Target: holo-[acyl-carrier-protein] synthase from Spiroplasma, possibly a single domain of it.

Target sequence: MNKIGIDIIEIKRLRNWKKLFKKILHEDEIKIFQKFNTKKRKNEFLAGRWAAKEALMKILNKDITMNLINIGYKNNKPVFLNEGYENYNISISHETKYCVAVAIDLDFKEA

Starting minibinder sequence: GPSPEERRKIEHVIRVLGKDVRGRQAFLRNARRNGATPEEQRDARDTIATHQRFIRALIAVLNS

This is the structural model for those sequences.
Amino acid sequence: MNKIGIDIIEIKRLRNWKKLFKKILHEDEIKIFQKFNTKKRKNEFLAGRWAAKEALMKILNKDITMNLINIGYKNNKPVFLNEGYENYNISISHETKYCVAVAIDLDFKEA
Amino acid sequence: GPSPEERRKIEHVIRVLGKDVRGRQAFLRNARRNGATPEEQRDARDTIATHQRFIRALIAVLNS
Repeated sequence: MNKIGIDIIEIKRLRNWKKLFKKILHEDEIKIFQKFNTKKRKNEFLAGRWAAKEALMKILNKDITMNLINIGYKNNKPVFLNEGYENYNISISHETKYCVAVAIDLDFKEA
Repeated sequence: GPSPEERRKIEHVIRVLGKDVRGRQAFLRNARRNGATPEEQRDARDTIATHQRFIRALIAVLNS
């Protein structure tokens, strides 16, 4: 049973984001994405959302259509907004080449 | 325990989160010089705490 999921996305894989973002981003996330002024910020956002959704899918042990997963913000922190995903906490971070995400089931107990 | 490939990925995630923490800690050390608002400082502290909690959880997975 998976209680923690991780993923790493190389940001350069998203150079051609114009074909990818609608497959990865929920329509509410597209509104945020379109406000960024630079290709760098757009690629980082897209990589972060992709990594976070892959991390969630590893906890759930399922393939989910990514644009159905809606990640927003509460208190400047990313959160899953979908009903039923309230118990999963996420962290998204990046450096020059990579974006990483961790998702944790909040009911996680030490084994 | 995690496979060798999973272990390498977890270690990479820990390194990236750690770098982010160190950058935010430096931001806080220079907060007066940078004119950082109380909100910016609180956001940095909260993010550091969250990342450190996730790093500890990932280390526990590596040691499982």

Every structure and outcome below reflects a prediction model's view of the interface, and none was measured at the bench.

The first variant carried L58->A in binder helix 2, where the leucine had rested against target I4. The mutation was predicted to weaken binding. The model could not place this variant reliably, so there were no new contacts to inspect. Alanine was probably too short to cover the hydrophobic side chain of I4.

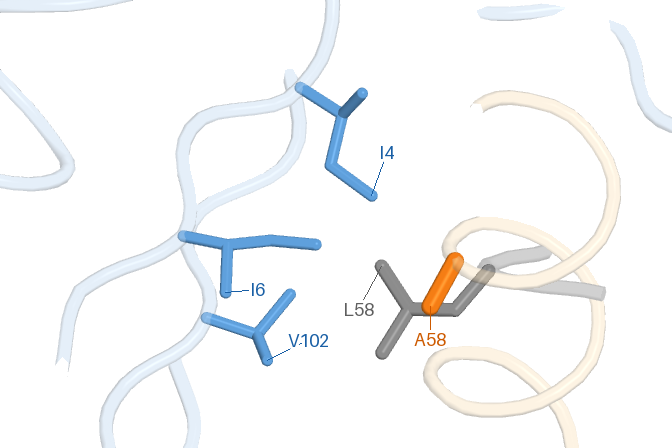
Binder L58->A near target I4, I6 and V102, with the old side chain in gray, the new one in orange and target residues in blue. The close-ups each come from a single predicted structure, whose polar contacts are dashed; the text follows the consensus of the predictions, so the two can differ.

H51->W replaced a helix 2 histidine that had hydrogen-bonded to target S91. The variant's predicted affinity for the target decreased. No dependable bound arrangement emerged. The larger indole may have been unable to fit while keeping the hydrogen bond.

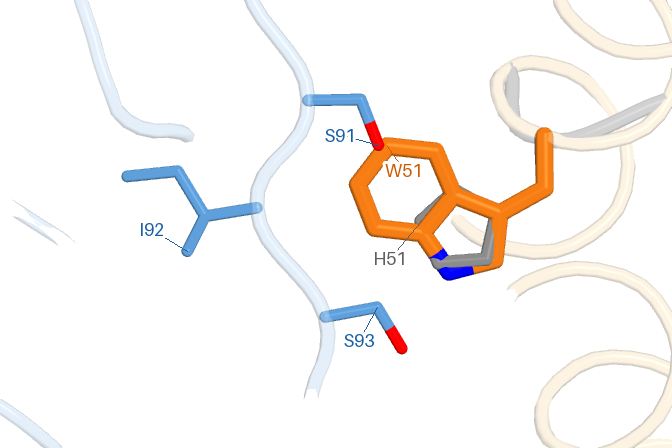
Binder H51->W, laid onto the earlier design's pose, with target S91, I92 and S93.

H51->F put a phenyl ring at the same site, in place of the partner of target S91. Against the parent sequence, it was computed to be worse. Its placement was also uncertain. Phenylalanine has no polar side-chain atoms, and the two variants together suggested that this position depended on histidine's hydrogen-bonding geometry more than on aromatic character.

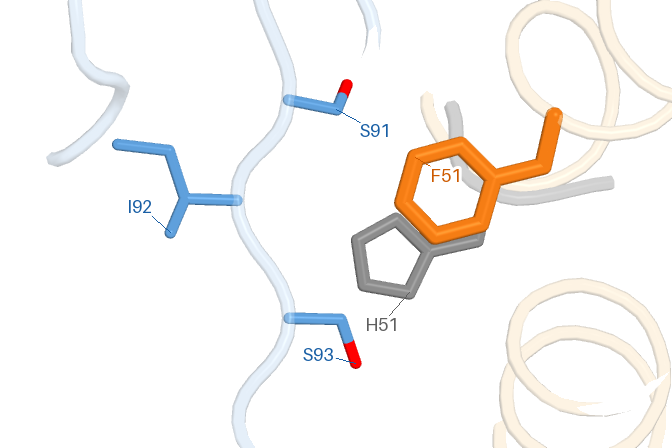
Binder H51->F beside target S91, I92 and S93.

V13->I lengthened a helix 1 side chain that had touched target I6, I8 and V100. Introducing it left predicted binding essentially intact, and it was not carried forward. Isoleucine met the same residues, while binder D43 picked up packing against target N76. The hydrophobic patch apparently tolerated an extra carbon without benefiting from it.

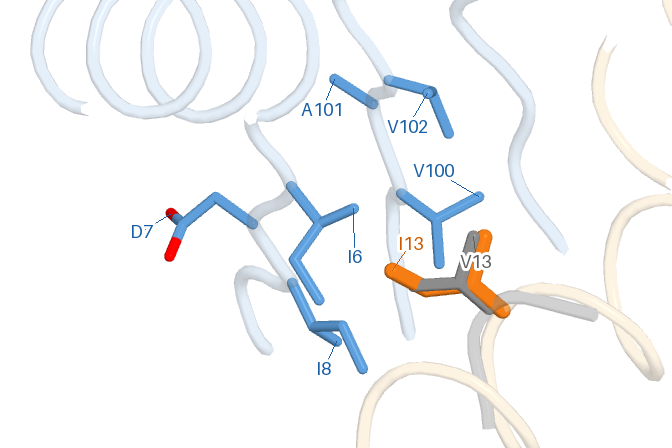
Binder V13->I among target I6, I8, V100 and V102.

A57->D changed a helix 2 alanine that had only grazed target I4 and I104. In terms of modelled binding, it was a step backward from the parent sequence. The model found no convincing complex. A likely reason was the cost of stripping water from a carboxylate beside two isoleucines that offered it no polar partner.

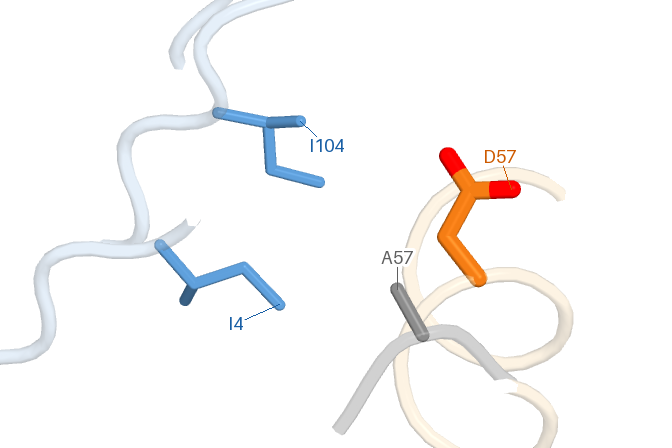
Binder A57->D facing target I4 and I104.

A57->I put a branched hydrocarbon in place of that same alanine, at the fringe of target I4 and I104. The mutation was predicted to strengthen binding, and this variant became the parent sequence. I57 packed against both isoleucines, probably filling space that alanine had left open with the nonpolar surface that aspartate could not supply.

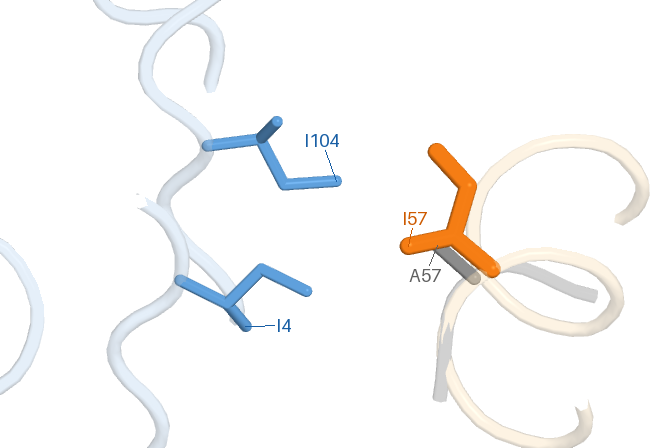
Binder A57->I facing target I4 and I104.

F54->S removed a helix 2 ring that had lain across target N89, I90, S91, V102 and I104. The variant's computed affinity increased, and the mutation was kept. S54 hydrogen-bonded to target N89 and S91 and still touched V102. Elsewhere, binder L17 gained contact with target V100, and target S91 gained a backbone hydrogen bond with binder T50 and packing from binder H51. The hydrogen bond from binder D43 to target N76 was lost. A small hydroxyl side chain seemed to suit this polar stretch of strand, perhaps also letting the helices settle closer.

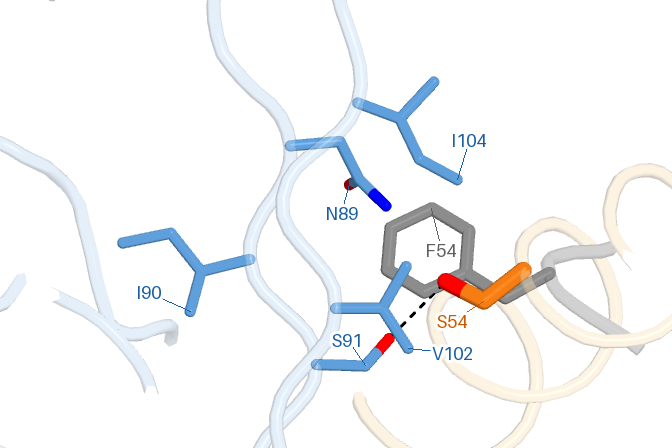
Binder F54->S over target N89, I90, S91, V102 and I104.

D20->Q altered a helix 1 aspartate that had both touched and hydrogen-bonded to target S93. Compared with the parent sequence, the prediction was far worse. The binder had no well-defined position on the target. Glutamine is longer and neutral, so the bond to S93 may have needed aspartate's short reach, its charge, or both.

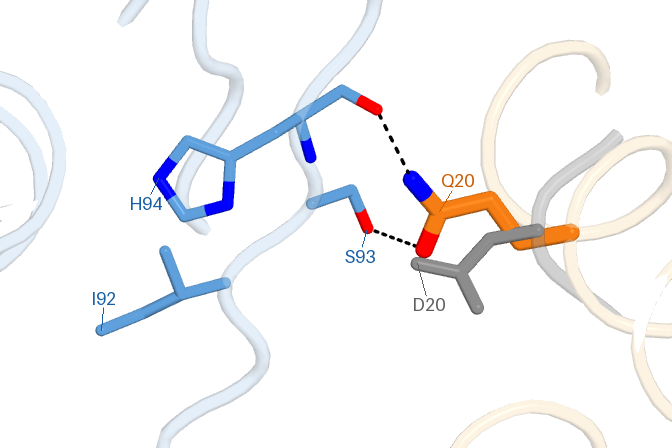
Binder D20->Q near target I92, S93 and H94.

L58->Y exchanged the leucine next to target I4 for an aromatic residue. Introducing it sharply lowered predicted binding. No trustworthy structure of the complex resulted. Taken with the alanine variant, this suggested a need for a medium-sized aliphatic side chain, with tyrosine too bulky or too polar.

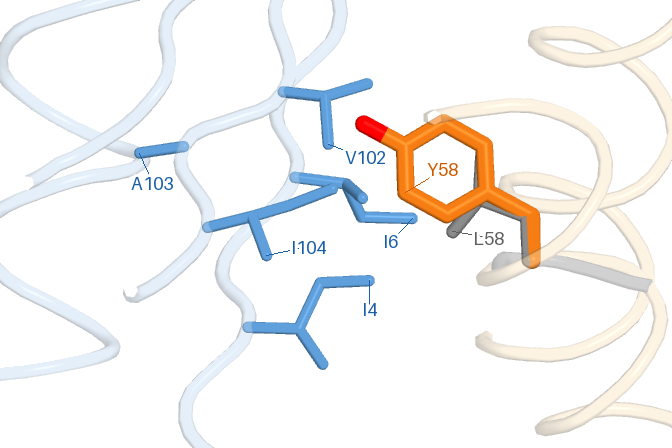
Binder L58->Y, superimposed on the earlier design's pose, with target I4, I6, V102 and I104.

D46->E extended a helix 2 aspartate that had made only glancing contact with target N75. In terms of predicted binding, it was an improvement, and it joined the parent sequence. E46 still hardly reached N75, and binder V13 lost its contact with target I6. The contacts did not explain the gain, although glutamate's greater tendency to form helices may have contributed.

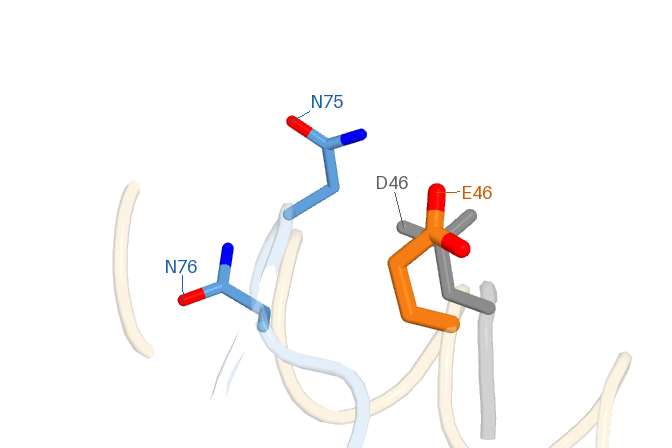
Binder D46->E near target N75 and N76.

T50->Y replaced a helix 2 threonine that had shared a backbone hydrogen bond with target S91. The mutation was predicted to weaken binding greatly. Y50 nevertheless lay against target K77, N89, I90 and S91 and hydrogen-bonded to the I90 backbone. Binder V13 regained target I6 and binder V61 reached target I4, but binder L17 and S54 lost their packing against target V100 and V102, respectively. The ring may have propped the binder in a poorer position despite its own added contacts.

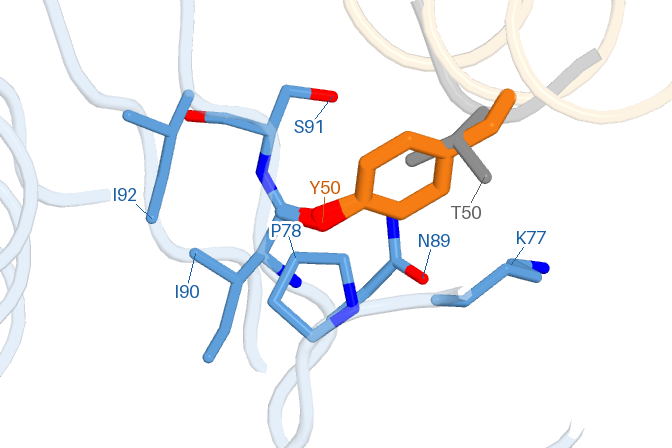
Binder T50->Y alongside target K77, N89, I90 and S91.

S54->M changed the serine that had hydrogen-bonded to target N89 and S91 and touched V102. The variant's expected affinity fell steeply. The model did not settle on a binding mode. Methionine lacks the hydroxyl and would have returned bulk to a site that seemed to prefer a small residue.

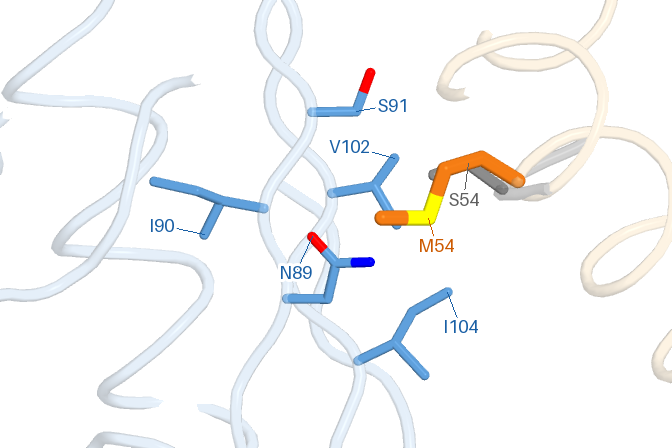
Binder S54->M over target N89, S91 and V102.

H12->F substituted a helix 1 histidine that had sat against target I8 and Y98. Relative to the parent sequence, it was computed to be far better, and it was carried forward. F12 kept both contacts and added target E95 and V100. Binder V16 gained target H94, binder R53 gained target N89, and binder K9 no longer sat close to the like-charged target K58. The nonpolar ring probably matched this largely hydrophobic patch better than imidazole, and reduced repulsion may also have helped.

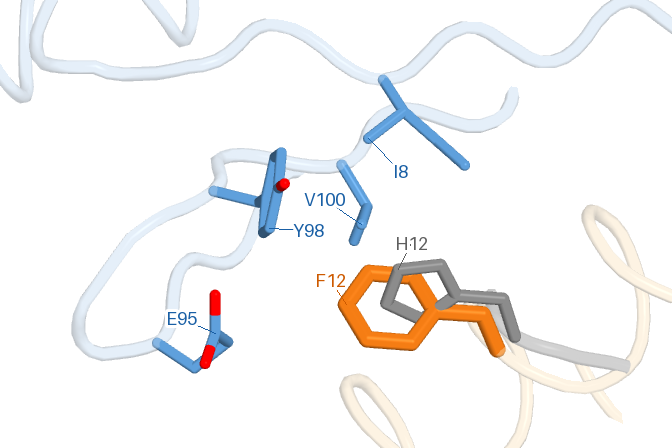
Binder H12->F among target I8, E95, Y98 and V100.

V16->Q changed a helix 1 valine that had nestled against target S93, H94, E95 and V100. For modelled binding, it was a step back. Q16 hydrogen-bonded to the backbone of target S93 and Y98 and still touched E95 and V100. Binder F12 lost target E95, binder T50 lost a backbone hydrogen bond with target N89, and binder R53 shifted its packing from target N89 to L106. The new bonds apparently did not repay the cost of burying an amide and disturbing the fit.

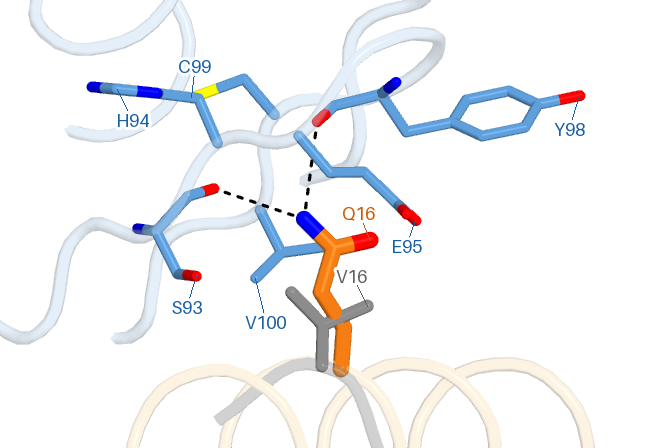
Binder V16->Q beside target S93, H94, E95, Y98 and V100.

R42->T shortened a helix 2 residue that had just brushed target N76. The mutation was predicted to leave binding about as it was, and the parent sequence stayed unchanged. T42 did pack against N76, but this loop contact seemed to add little.

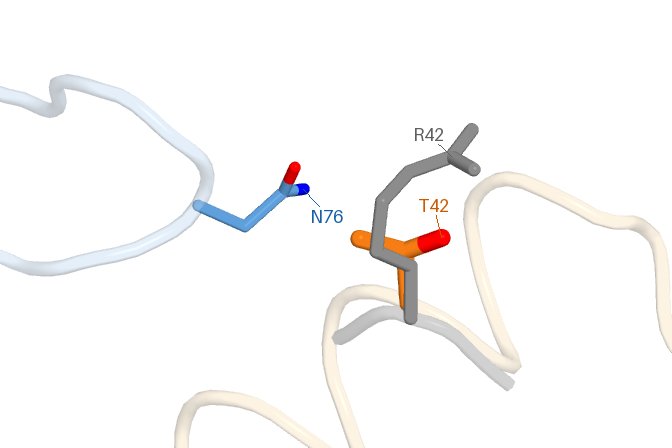
Binder R42->T next to target N76.

S54->R put a long, charged side chain in place of the serine that had bonded to target N89 and S91 and contacted V102. The variant's predicted affinity decreased greatly. It could not be positioned with confidence. Arginine can donate hydrogen bonds, so polarity alone seemed insufficient here. Like phenylalanine and methionine, it was probably larger than the site preferred.

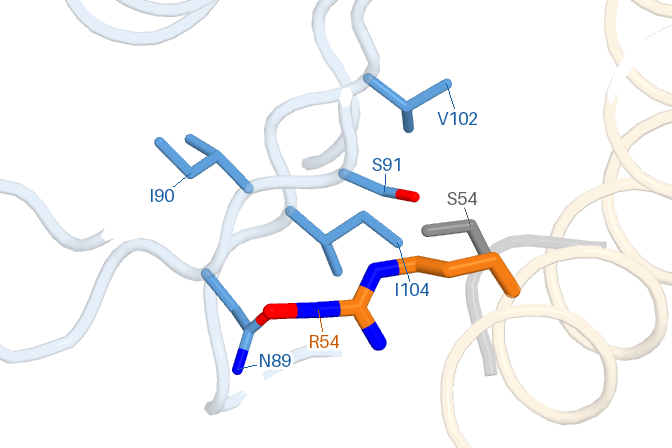
Binder S54->R over target N89, S91 and V102.

The best design overall carried H12->F, D46->E, F54->S and A57->I. It was predicted to bind far better than the starting sequence, and its interface was modelled with confidence.

Final minibinder sequence: GPSPEERRKIEFVIRVLGKDVRGRQAFLRNARRNGATPEEQRDARETIATHQRSIRILIAVLNS

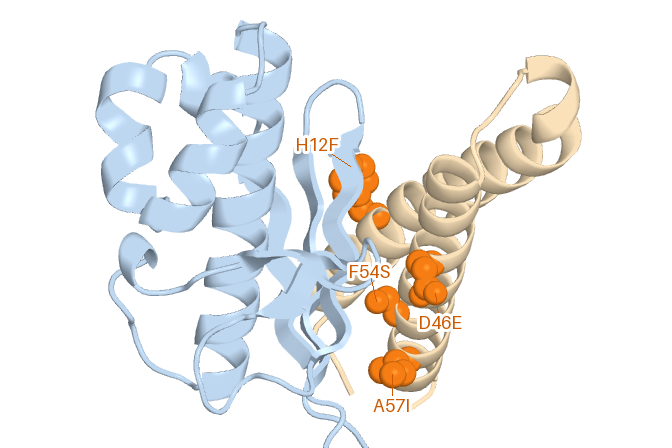
The whole final complex, with the target in pale blue, the binder in pale orange and side chains that differ from the start as orange spheres.

The predictions favored a binder that covered the target's hydrophobic strand residues with well-fitted nonpolar side chains. On helix 1, that meant phenylalanine at 12 against target I8, Y98 and V100, valine or isoleucine at 13, and valine at 16. On helix 2, it meant isoleucine at 57 against target I104 and leucine retained at 58. The target's polar strand residues were best met by compact hydrogen-bonding groups: binder D20 for target S93, binder H51 for target S91, and binder S54 for target N89 and S91, supported by binder T50 and R53. Glutamate was preferred at binder position 46, with no clear explanation at the interface.

The predictions disfavored bulky replacements at binder positions 50 and 54, tryptophan or phenylalanine at 51, glutamine at 16 or 20, a negative charge at 57, and a much smaller or larger residue at 58. Extra contacts alone did not ensure better predicted binding, and appeared to help most when the side chain matched both the space and the polarity of the target surface it faced.